# Nanobody mutations against an HTH hxlR-type protein

The target is a bacterial HTH hxlR-type domain-containing protein.

Target sequence: MTKEIDRNDRPCKDNCPCMDYCPLGSALRVVGGKWKIPILCALHQDGTTRYNELKRKISGITNTMLASSLKELEENGLIHREQYMEMPVRVEYTLTDICRDLMPILKQLADWGVQVHTSESPQAHTTE

Starting nanobody, numbered sequentially along the chain: EVQLVESGGGLVQAGGSLRLSCVASGIIDDMFLMAWYRQPPGNERDWVATIFDDETTYADSVKGRFTVSRDNAKNTLYLQMNSLEPEDTATYYCWDDDSEIWGQGTLVTVSS

Folding the sequences together gives this model.
């Protein structure tokens, strides 16, 4: 048997809520919003990707939404931007190593999210 | 179909000014990553200036003399060229990253 409080305190040194800084809360803010996770998933799947290819891959995103999301991701160190001035000009994005470490964690969160979103029973009969 | 048409080229004396326009048709979203290039007679096409969102960058040879801007309501990219030098003589092209197309070009001739 385990204490209920102990099971839920992993992200903070001693206890949740953290008084000054919550690493879990900070991590969730870094990837929050409608567009950032789809962008990271596209870059994870396809590797280094041009700006115009990202725009085409993410349904419904406008230039303004894509540019602002990419800027925030870059400022938080999750993606790297390269601009090529040669012929023709292009801008490409790549995941950073820190972000590649994040992607398996996001996949686990996505698996949990499927259970919440689909209304399917989590206790569906499993195979032997 | 997306098309880019440059205009505004012509003959100008050294020290003069010109403004080039690049009108885009068939674009659905705002123009975002675009660039100006130029091809001097007998030479390769060279990069002149880029606009990416509101960020502008310029080749060293034109910095301080040329200004790129755009008007999304008119789907038009501009290149304001001041203090023109004979070395600026070239056919000027616009490039749109989203459609991956070039314009037809507009000739600028700067006489001494």
């Amino acid at each position: 048997m385990t204490k209920e409080i102990d099971r839920n305190d992993r992200p903070c040194k001693d206890n949740c809520p953290c008084m000054d800084y919550c690493p879990l809360g900070s991590a969730l803010r870094v990837v929050g919003g409608k567009w950032k996770i789809p962008i990271l998933c596209a870059l994870h799947q396809d590797g280094t990707t041009r700006y115009n290819e990202l725009k085409r891959k993410i349904s419904g995103i406008t230039n303004t939404m894509l540019a602002s999301s990419l800027k925030e991701l870059e400022e938080n160190g999750l993606i790297h931007r390269e601009q090529y001035m040669e012929m023709p000009v292009r801008v490409e994005y790549t995941l950073t190593d820190i972000c590649r470490d994040l992607m398996p964690i996001l996949k686990q969160l996505a698996d949990w999210g499927v259970q919440v979103h689909t209304s399917e029973s989590p206790q569906a009969h499993t195979t032997e | 179909e997306v098309q880019l048409v440059e205009s505004g080229g012509g003959l100008v004396q050294a020290g003069g000014s010109l403004r080039l326009s690049c009108v885009a048709s068939g674009i659905i979203d705002d123009m975002f990553l675009m660039a100006w290039y130029r091809q001097p007679p007998g030479n390769e096409r060279d990069w002149v200036a880029t606009i990416f969102d509101d960020e502008t960058t310029y080749a060293d040879s034109v910095k301080g003399r040329f200004t790129v801007s755009r008007d999304n309501a008119k789907n038009t990219l501009y290149l304001q060229m001041n203090s023109l030098e004979p070395e600026d003589t070239a056919t000027y092209y616009c490039w749109d990253d989203d459609s991956e197309i070039w314009g037809q070009g507009t000739l600028v001739t700067v006489s001494s």

All structures and binding effects here are model predictions, and experiments might show something different.

## The target's M85–V89 loop and its surroundings

Q: What happens when the nanobody takes D30G in CDR1 and T50V in CDR2?

A: Predicted binding is stronger, and this design becomes the current lead. T50 only grazes the target's Q83, M85 and V89, whereas V50 packs against M85 and V89, although the binder's A35 loses V89. Exchanging a hydroxyl for a methyl plausibly suits this nonpolar patch. Position 30 keeps its backbone hydrogen bond to target N63. The pair shares the credit.

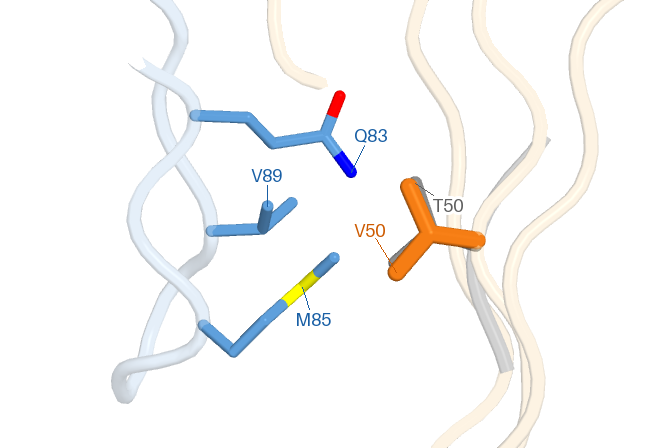
T50V beside target Q83, M85 and V89, with the old side chain gray, the new one orange and target residues blue. The close-ups each come from a single predicted structure, whose polar contacts are dashed; a bond that most other predictions lack is treated as absent in the text.

Q: How does the lead respond to F52T in CDR2 with W95T in CDR3?

A: Predicted binding is much weaker. F52 rests against target Y51, R81 and V91, and W95 against P88. T52 makes only glancing contact and T95 has no steady partner, so threonine seems too small to replace these rings.

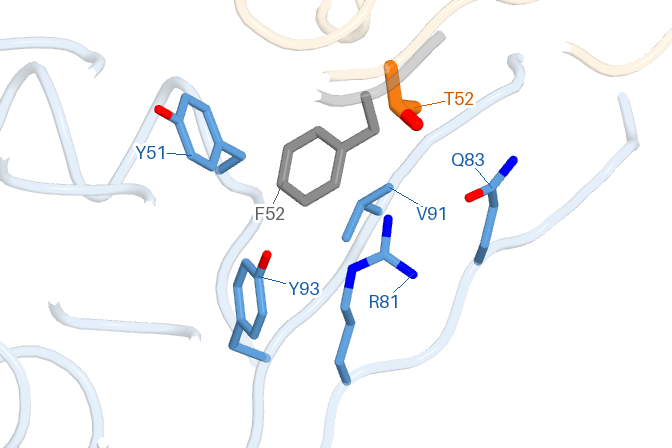
F52T with target Y51, R81, Q83, V91 and Y93.

## Around the target's K55 and N52

Q: What do D97P and D98Y do in CDR3?

A: They make predicted binding far weaker. In the lead, D97 forms a salt bridge with target R50 and hydrogen-bonds to N52, while D98 pairs with K55. The new design cannot be placed reliably, so its contacts are unknown. Removing negative charge opposite a basic surface is a likely cause, and proline may also distort the loop.

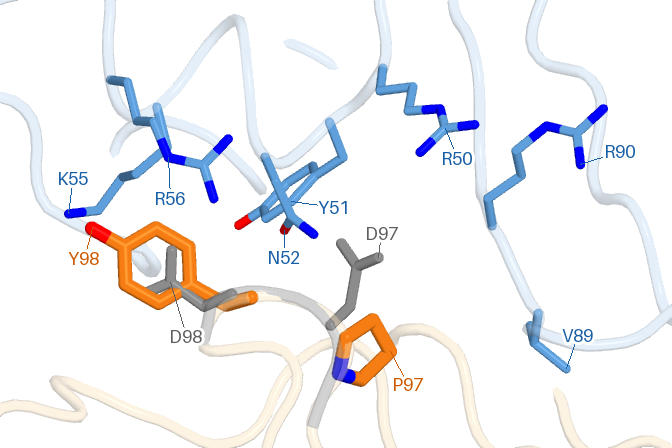
D97P and D98Y near target R50, N52, K55 and R56.

Q: What follows from D29L and L33M, both in CDR1?

A: Modelled binding is much weaker. D29 forms a salt bridge with target K55, nestles against T62 and N63, and hydrogen-bonds to the N63 backbone. Leucine keeps none of this. M33 retains the packing on target R90 and V91 and adds V89, so the visible loss is at position 29.

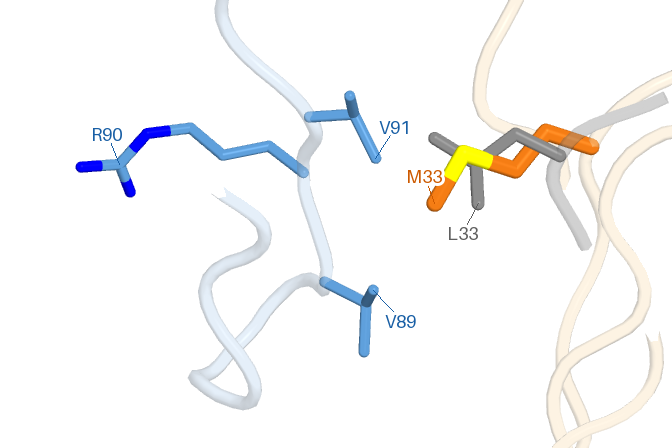
L33M with target V89, R90 and V91.

Q: How does D29E fare alongside D97L?

A: Predicted binding is weaker. E29 preserves the salt bridge to target K55 and still hydrogen-bonds to N63. L97 lies against target N52 but gives up the hydrogen bonds there and the salt bridge to R50. Those losses offer the readiest explanation, though the longer acid may contribute.

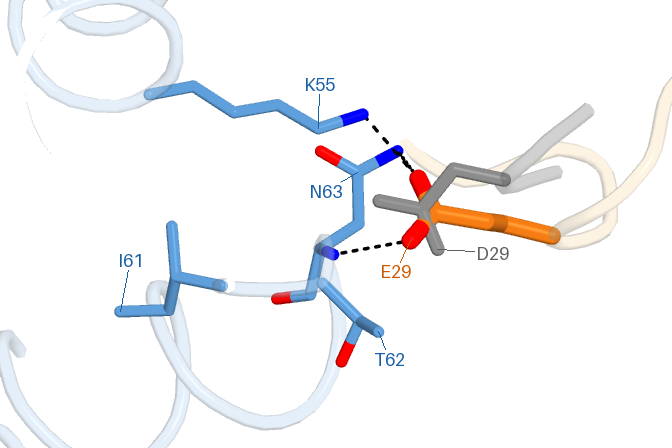
D29E with target K55, I61, T62 and N63.

Q: What about D29G combined with E100D in CDR3?

A: This design's predicted binding is far weaker. Glycine has no side chain to engage target K55, T62 or N63. E100 reaches target N52 and R56, but the shorter D100 merely brushes P88, suggesting that charge needs sufficient reach. The binder's D98 also loses its salt bridge to K55.

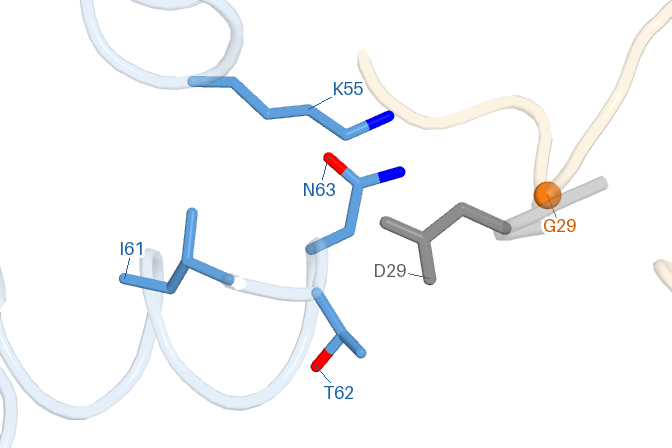
D29G with target K55, I61, T62 and N63.

Q: What is the effect of D29Y with W95L?

A: Computed binding is much weaker. The mutations remove the acid facing target K55 and the ring covering P88. No dependable arrangement of the complex emerges, so contacts cannot show which change matters more.

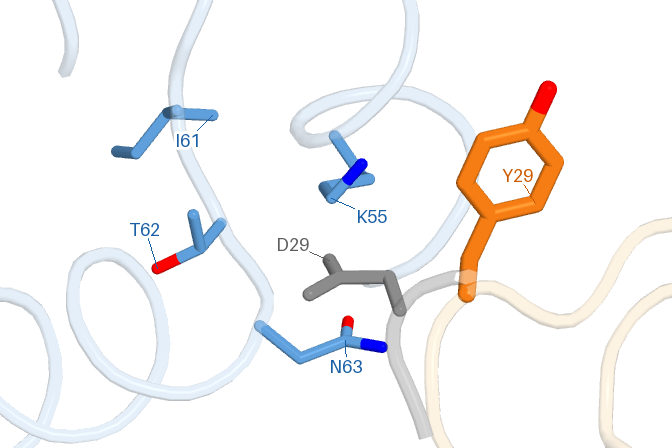
D29Y with target K55, I61, T62 and N63.

Q: Where do T57S in CDR2 and D97G leave the design?

A: They leave it with weaker predicted binding. S57 lacks threonine's methyl and no longer packs on target M85. G97 keeps a backbone hydrogen bond to target N52 but loses the side-chain interactions with N52 and R50. Either loss could matter.

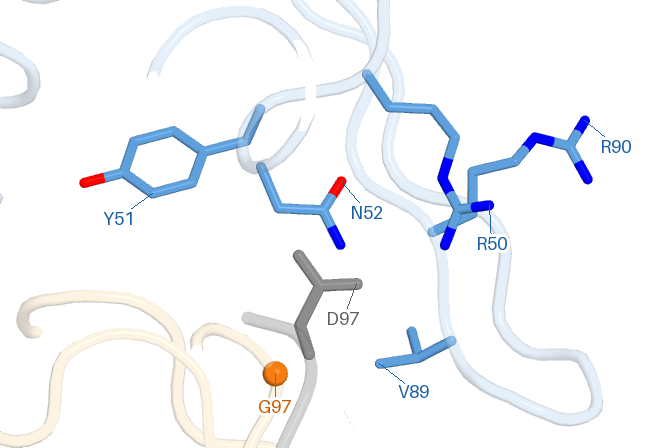
D97G with target R50, Y51, N52, V89 and R90.

## The target's N63–K71 helix and its neighbors

Q: What does G30H do on its own?

A: Predicted binding is essentially unchanged, and the current lead keeps G30. Histidine makes the same backbone hydrogen bond to target N63 as glycine and the original aspartate. This position appears to work through its main chain.

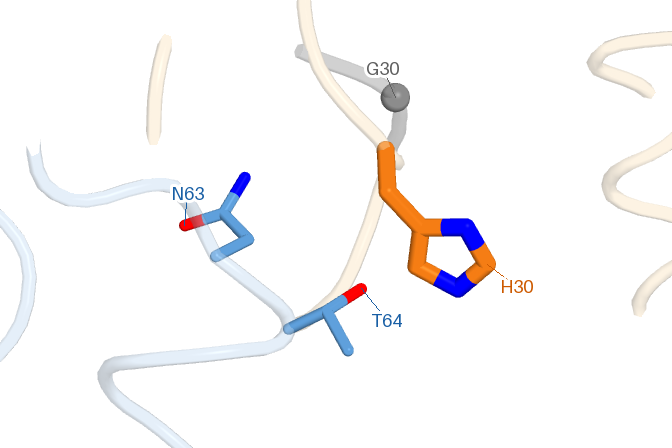
G30H with target N63 and T64.

Q: How does F32V in CDR1 perform with D97Y?

A: Predicted binding comes out weaker. V32 keeps target N63 and A67 but loses phenylalanine's contact with Y51. Y97 spreads across target Y51, N52 and V89–V91 and hydrogen-bonds to the V91 backbone, while forfeiting the R50 salt bridge and the hydrogen bonds to N52. Broader packing apparently fails to repay the combined losses.

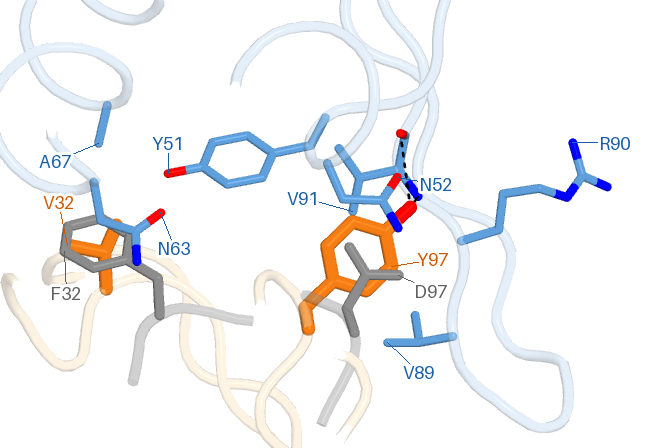
D97Y and F32V with target Y51, N52, N63, A67 and V89–V91.

Q: And F32I alone?

A: Predicted binding is stronger, so I32 joins G30 and V50 in the current lead. Isoleucine touches the same target residues as phenylalanine: Y51, N63 and A67. Its branched shape may fit these helices more comfortably, but the contacts themselves do not explain the gain.

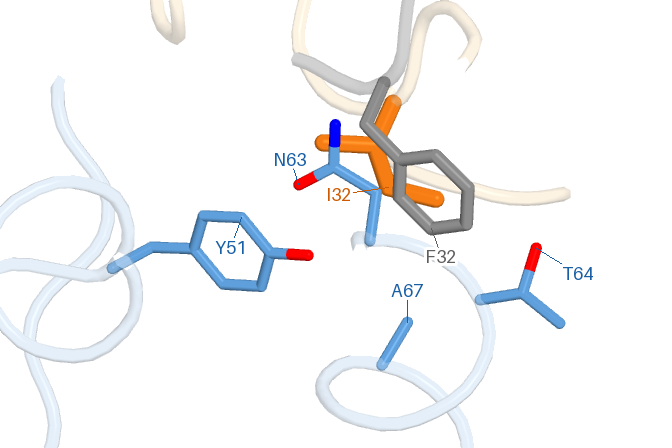
F32I with target Y51, N63, T64 and A67.

Q: What comes of D53M in CDR2?

A: Predicted binding stays about level, and the lead retains D53. A salt bridge to target K71 gives way to methionine packing on A67. The two interactions may be of similar value here.

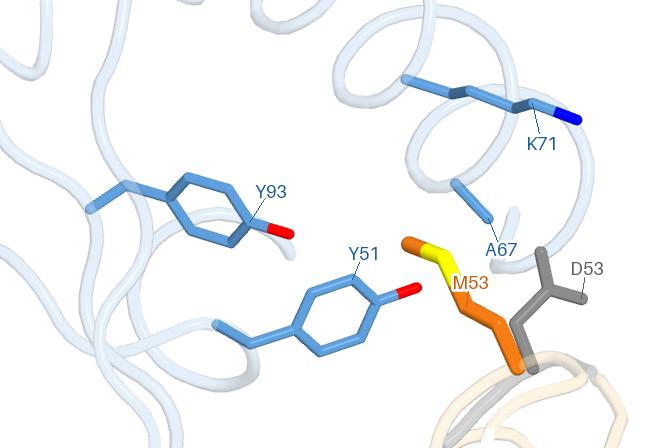
D53M with target Y51, A67, K71 and Y93.

Q: What does D29F do by itself?

A: It makes predicted binding weaker. F29 has only a backbone hydrogen bond to target N63, without the K55 salt bridge or aspartate's close packing. This single mutation shows a cost at position 29 itself, probably because a nonpolar ring suits this polar site poorly.

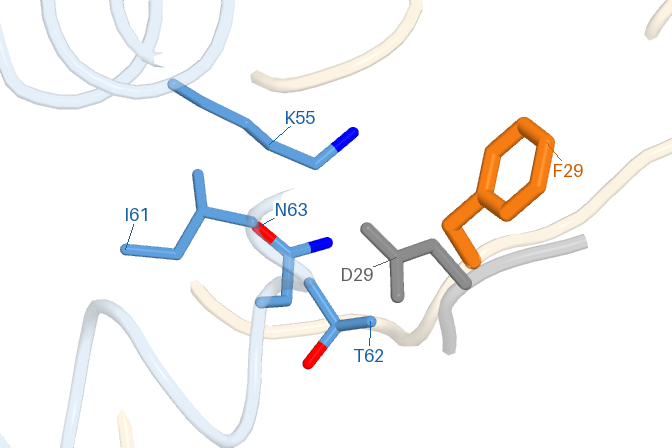
D29F with target K55, I61, T62 and N63.

## The target's strands and the loop between them

Q: How does the lead take M34A in CDR1 with F52L?

A: Predicted binding is stronger, and both mutations pass into the current lead. L52 keeps target Y51 and R81 while releasing V91. Neither residue at position 34 steadily touches the target, so any effect there is probably indirect. The binder's L33 picks up Y51 as I32 leaves Y51 and A67, and its Y37 and D53 gain packing on E86 and A67, respectively. This repacking may help, but neither mutation can be credited alone.

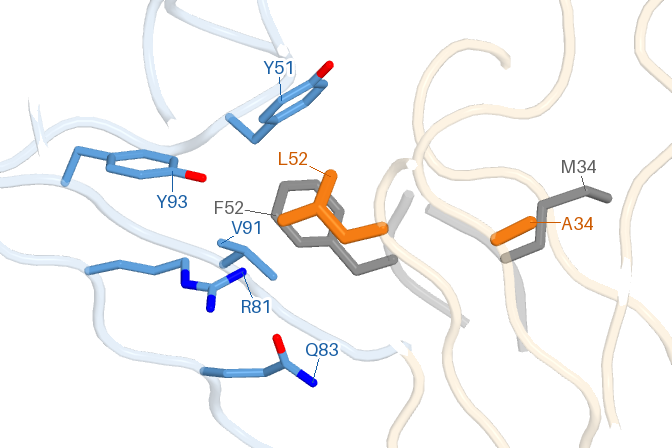
F52L and M34A with target Y51, R81, Q83, V91 and Y93.

Q: What happens on restoring threonine with V50T?

A: Predicted binding is weaker. T50 packs on target Q83 and V89 but leaves M85, and the binder's T57 loses M85 too. This isolates a preference for valine, consistent with a nonpolar side chain suiting the target's methionine.

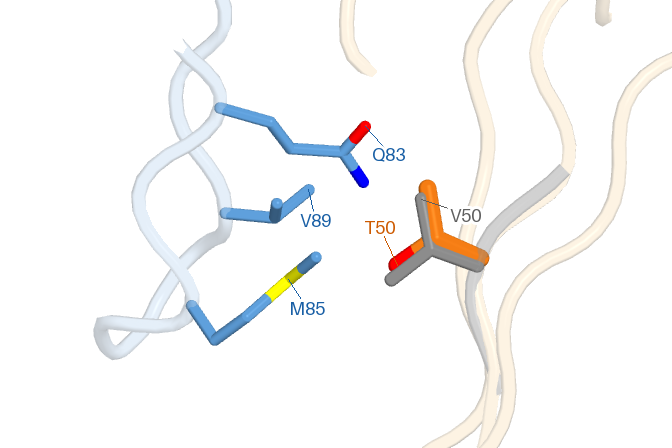
V50T with target Q83, M85 and V89.

## Opposite the binder's CDR1 and CDR3

Q: What if the lead takes D29E and V50T together?

A: Predicted binding is much weaker. T50 again loses target M85, while E29 keeps the K55 salt bridge and hydrogen-bonds to N63. The binder's Y37 and W95 also shed packing on the target's E86–V89 stretch. Since V50T alone costs less, glutamate seems to add a penalty, perhaps because its extra length shifts the fit.

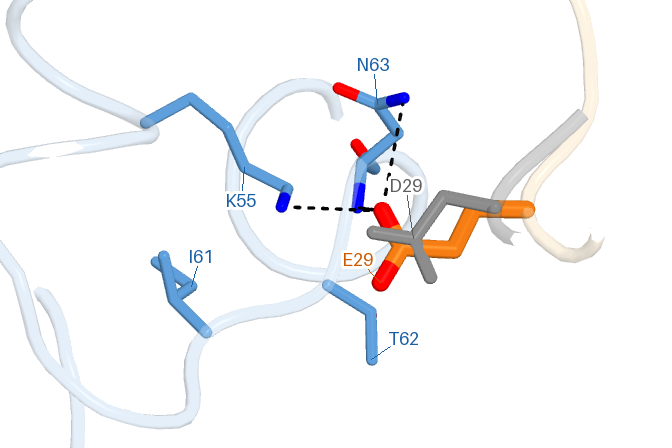
D29E with target K55, I61, T62 and N63.

Q: How do D29N and W95T work out?

A: The computed result is far weaker binding. Asparagine resembles aspartate in shape but is neutral, and it loses target K55 and only skims N63. T95 abandons target P88 and V89. The nanobody shifts position, plausibly because separate anchors fail together.

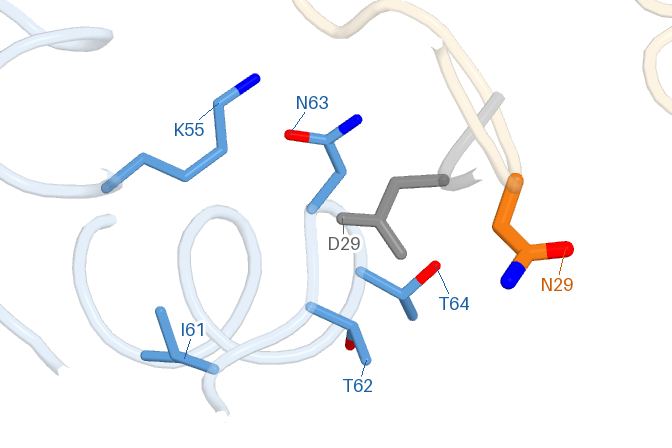
D29N with target K55 and I61–T64.

Q: What is the result of D29T alone?

A: Predicted binding is weaker. Threonine is small and polar, yet it cannot form the salt bridge to target K55 and scarcely meets N63. Polarity alone appears insufficient at this position.

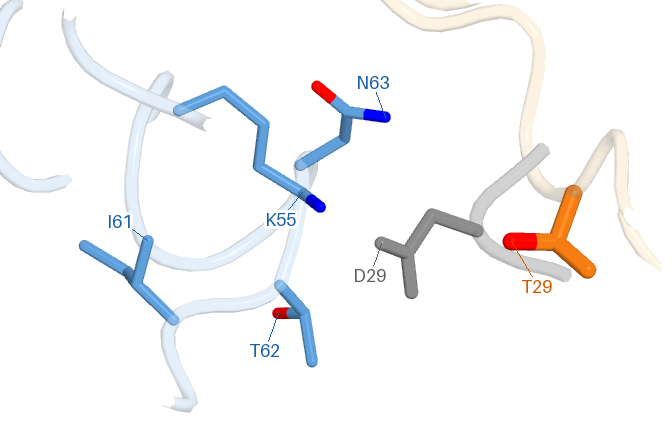
D29T with target K55, I61, T62 and N63.

Q: What do L33M and W95E bring?

A: They bring much weaker predicted binding. M33 trades target Y51 for V89 and R90 while keeping V91. E95 still touches target P88 but loses V89, and the binder's Y37 loses its hydrogen bond to the E86 backbone. A carboxylate is probably a poor substitute for tryptophan on this nonpolar loop, although M33 may share the cost.

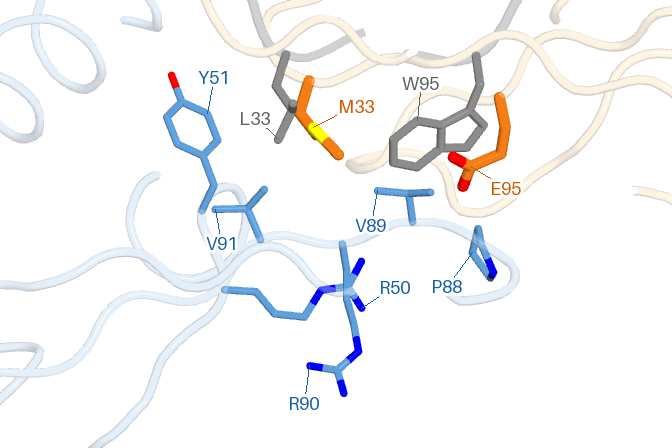
L33M and W95E with target R50, Y51 and P88–V91.

## What the target wants from a binder

The best design overall carries D30G, F32I, M34A, T50V and F52L. Its predicted binding is much stronger than that of the starting nanobody, and its interface is modelled with confidence.

Its sequence is: EVQLVESGGGLVQAGGSLRLSCVASGIIDGMILAAWYRQPPGNERDWVAVILDDETTYADSVKGRFTVSRDNAKNTLYLQMNSLEPEDTATYYCWDDDSEIWGQGTLVTVSS

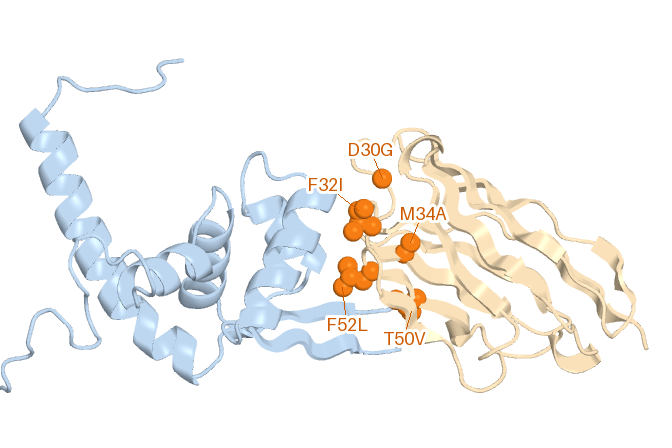
The whole final complex, with the target pale blue, the binder pale orange and side chains that differ from the start as orange spheres.

The predictions favor acidic side chains opposite the target's basic residues. The clearest case is binder D29, whose charge and short length seem to suit target K55, T62 and N63; every design replacing it has weaker predicted binding. Binder D97 and E100 meet target R50 and N52, and D98 meets K55, though these positions change only in paired mutations.

On the target's M85–V89 loop, the predictions favor nonpolar cover, with valine at binder position 50 and, on paired evidence, tryptophan at 95. The binder's untested framework residues Y37, R45, W47 and W102 complete that surface. Branched aliphatic residues suit binder positions 32, near target N63, and 52, near Y51 and R81, with the support for L52 tied to A34. Binder positions 30 and 53 tolerate the alternatives tried.

The predictions argue against neutralizing or lengthening the binder's D29, stripping acids from CDR3, putting threonine at position 50 or shrinking W95. Extra contacts alone are no guarantee of stronger predicted binding.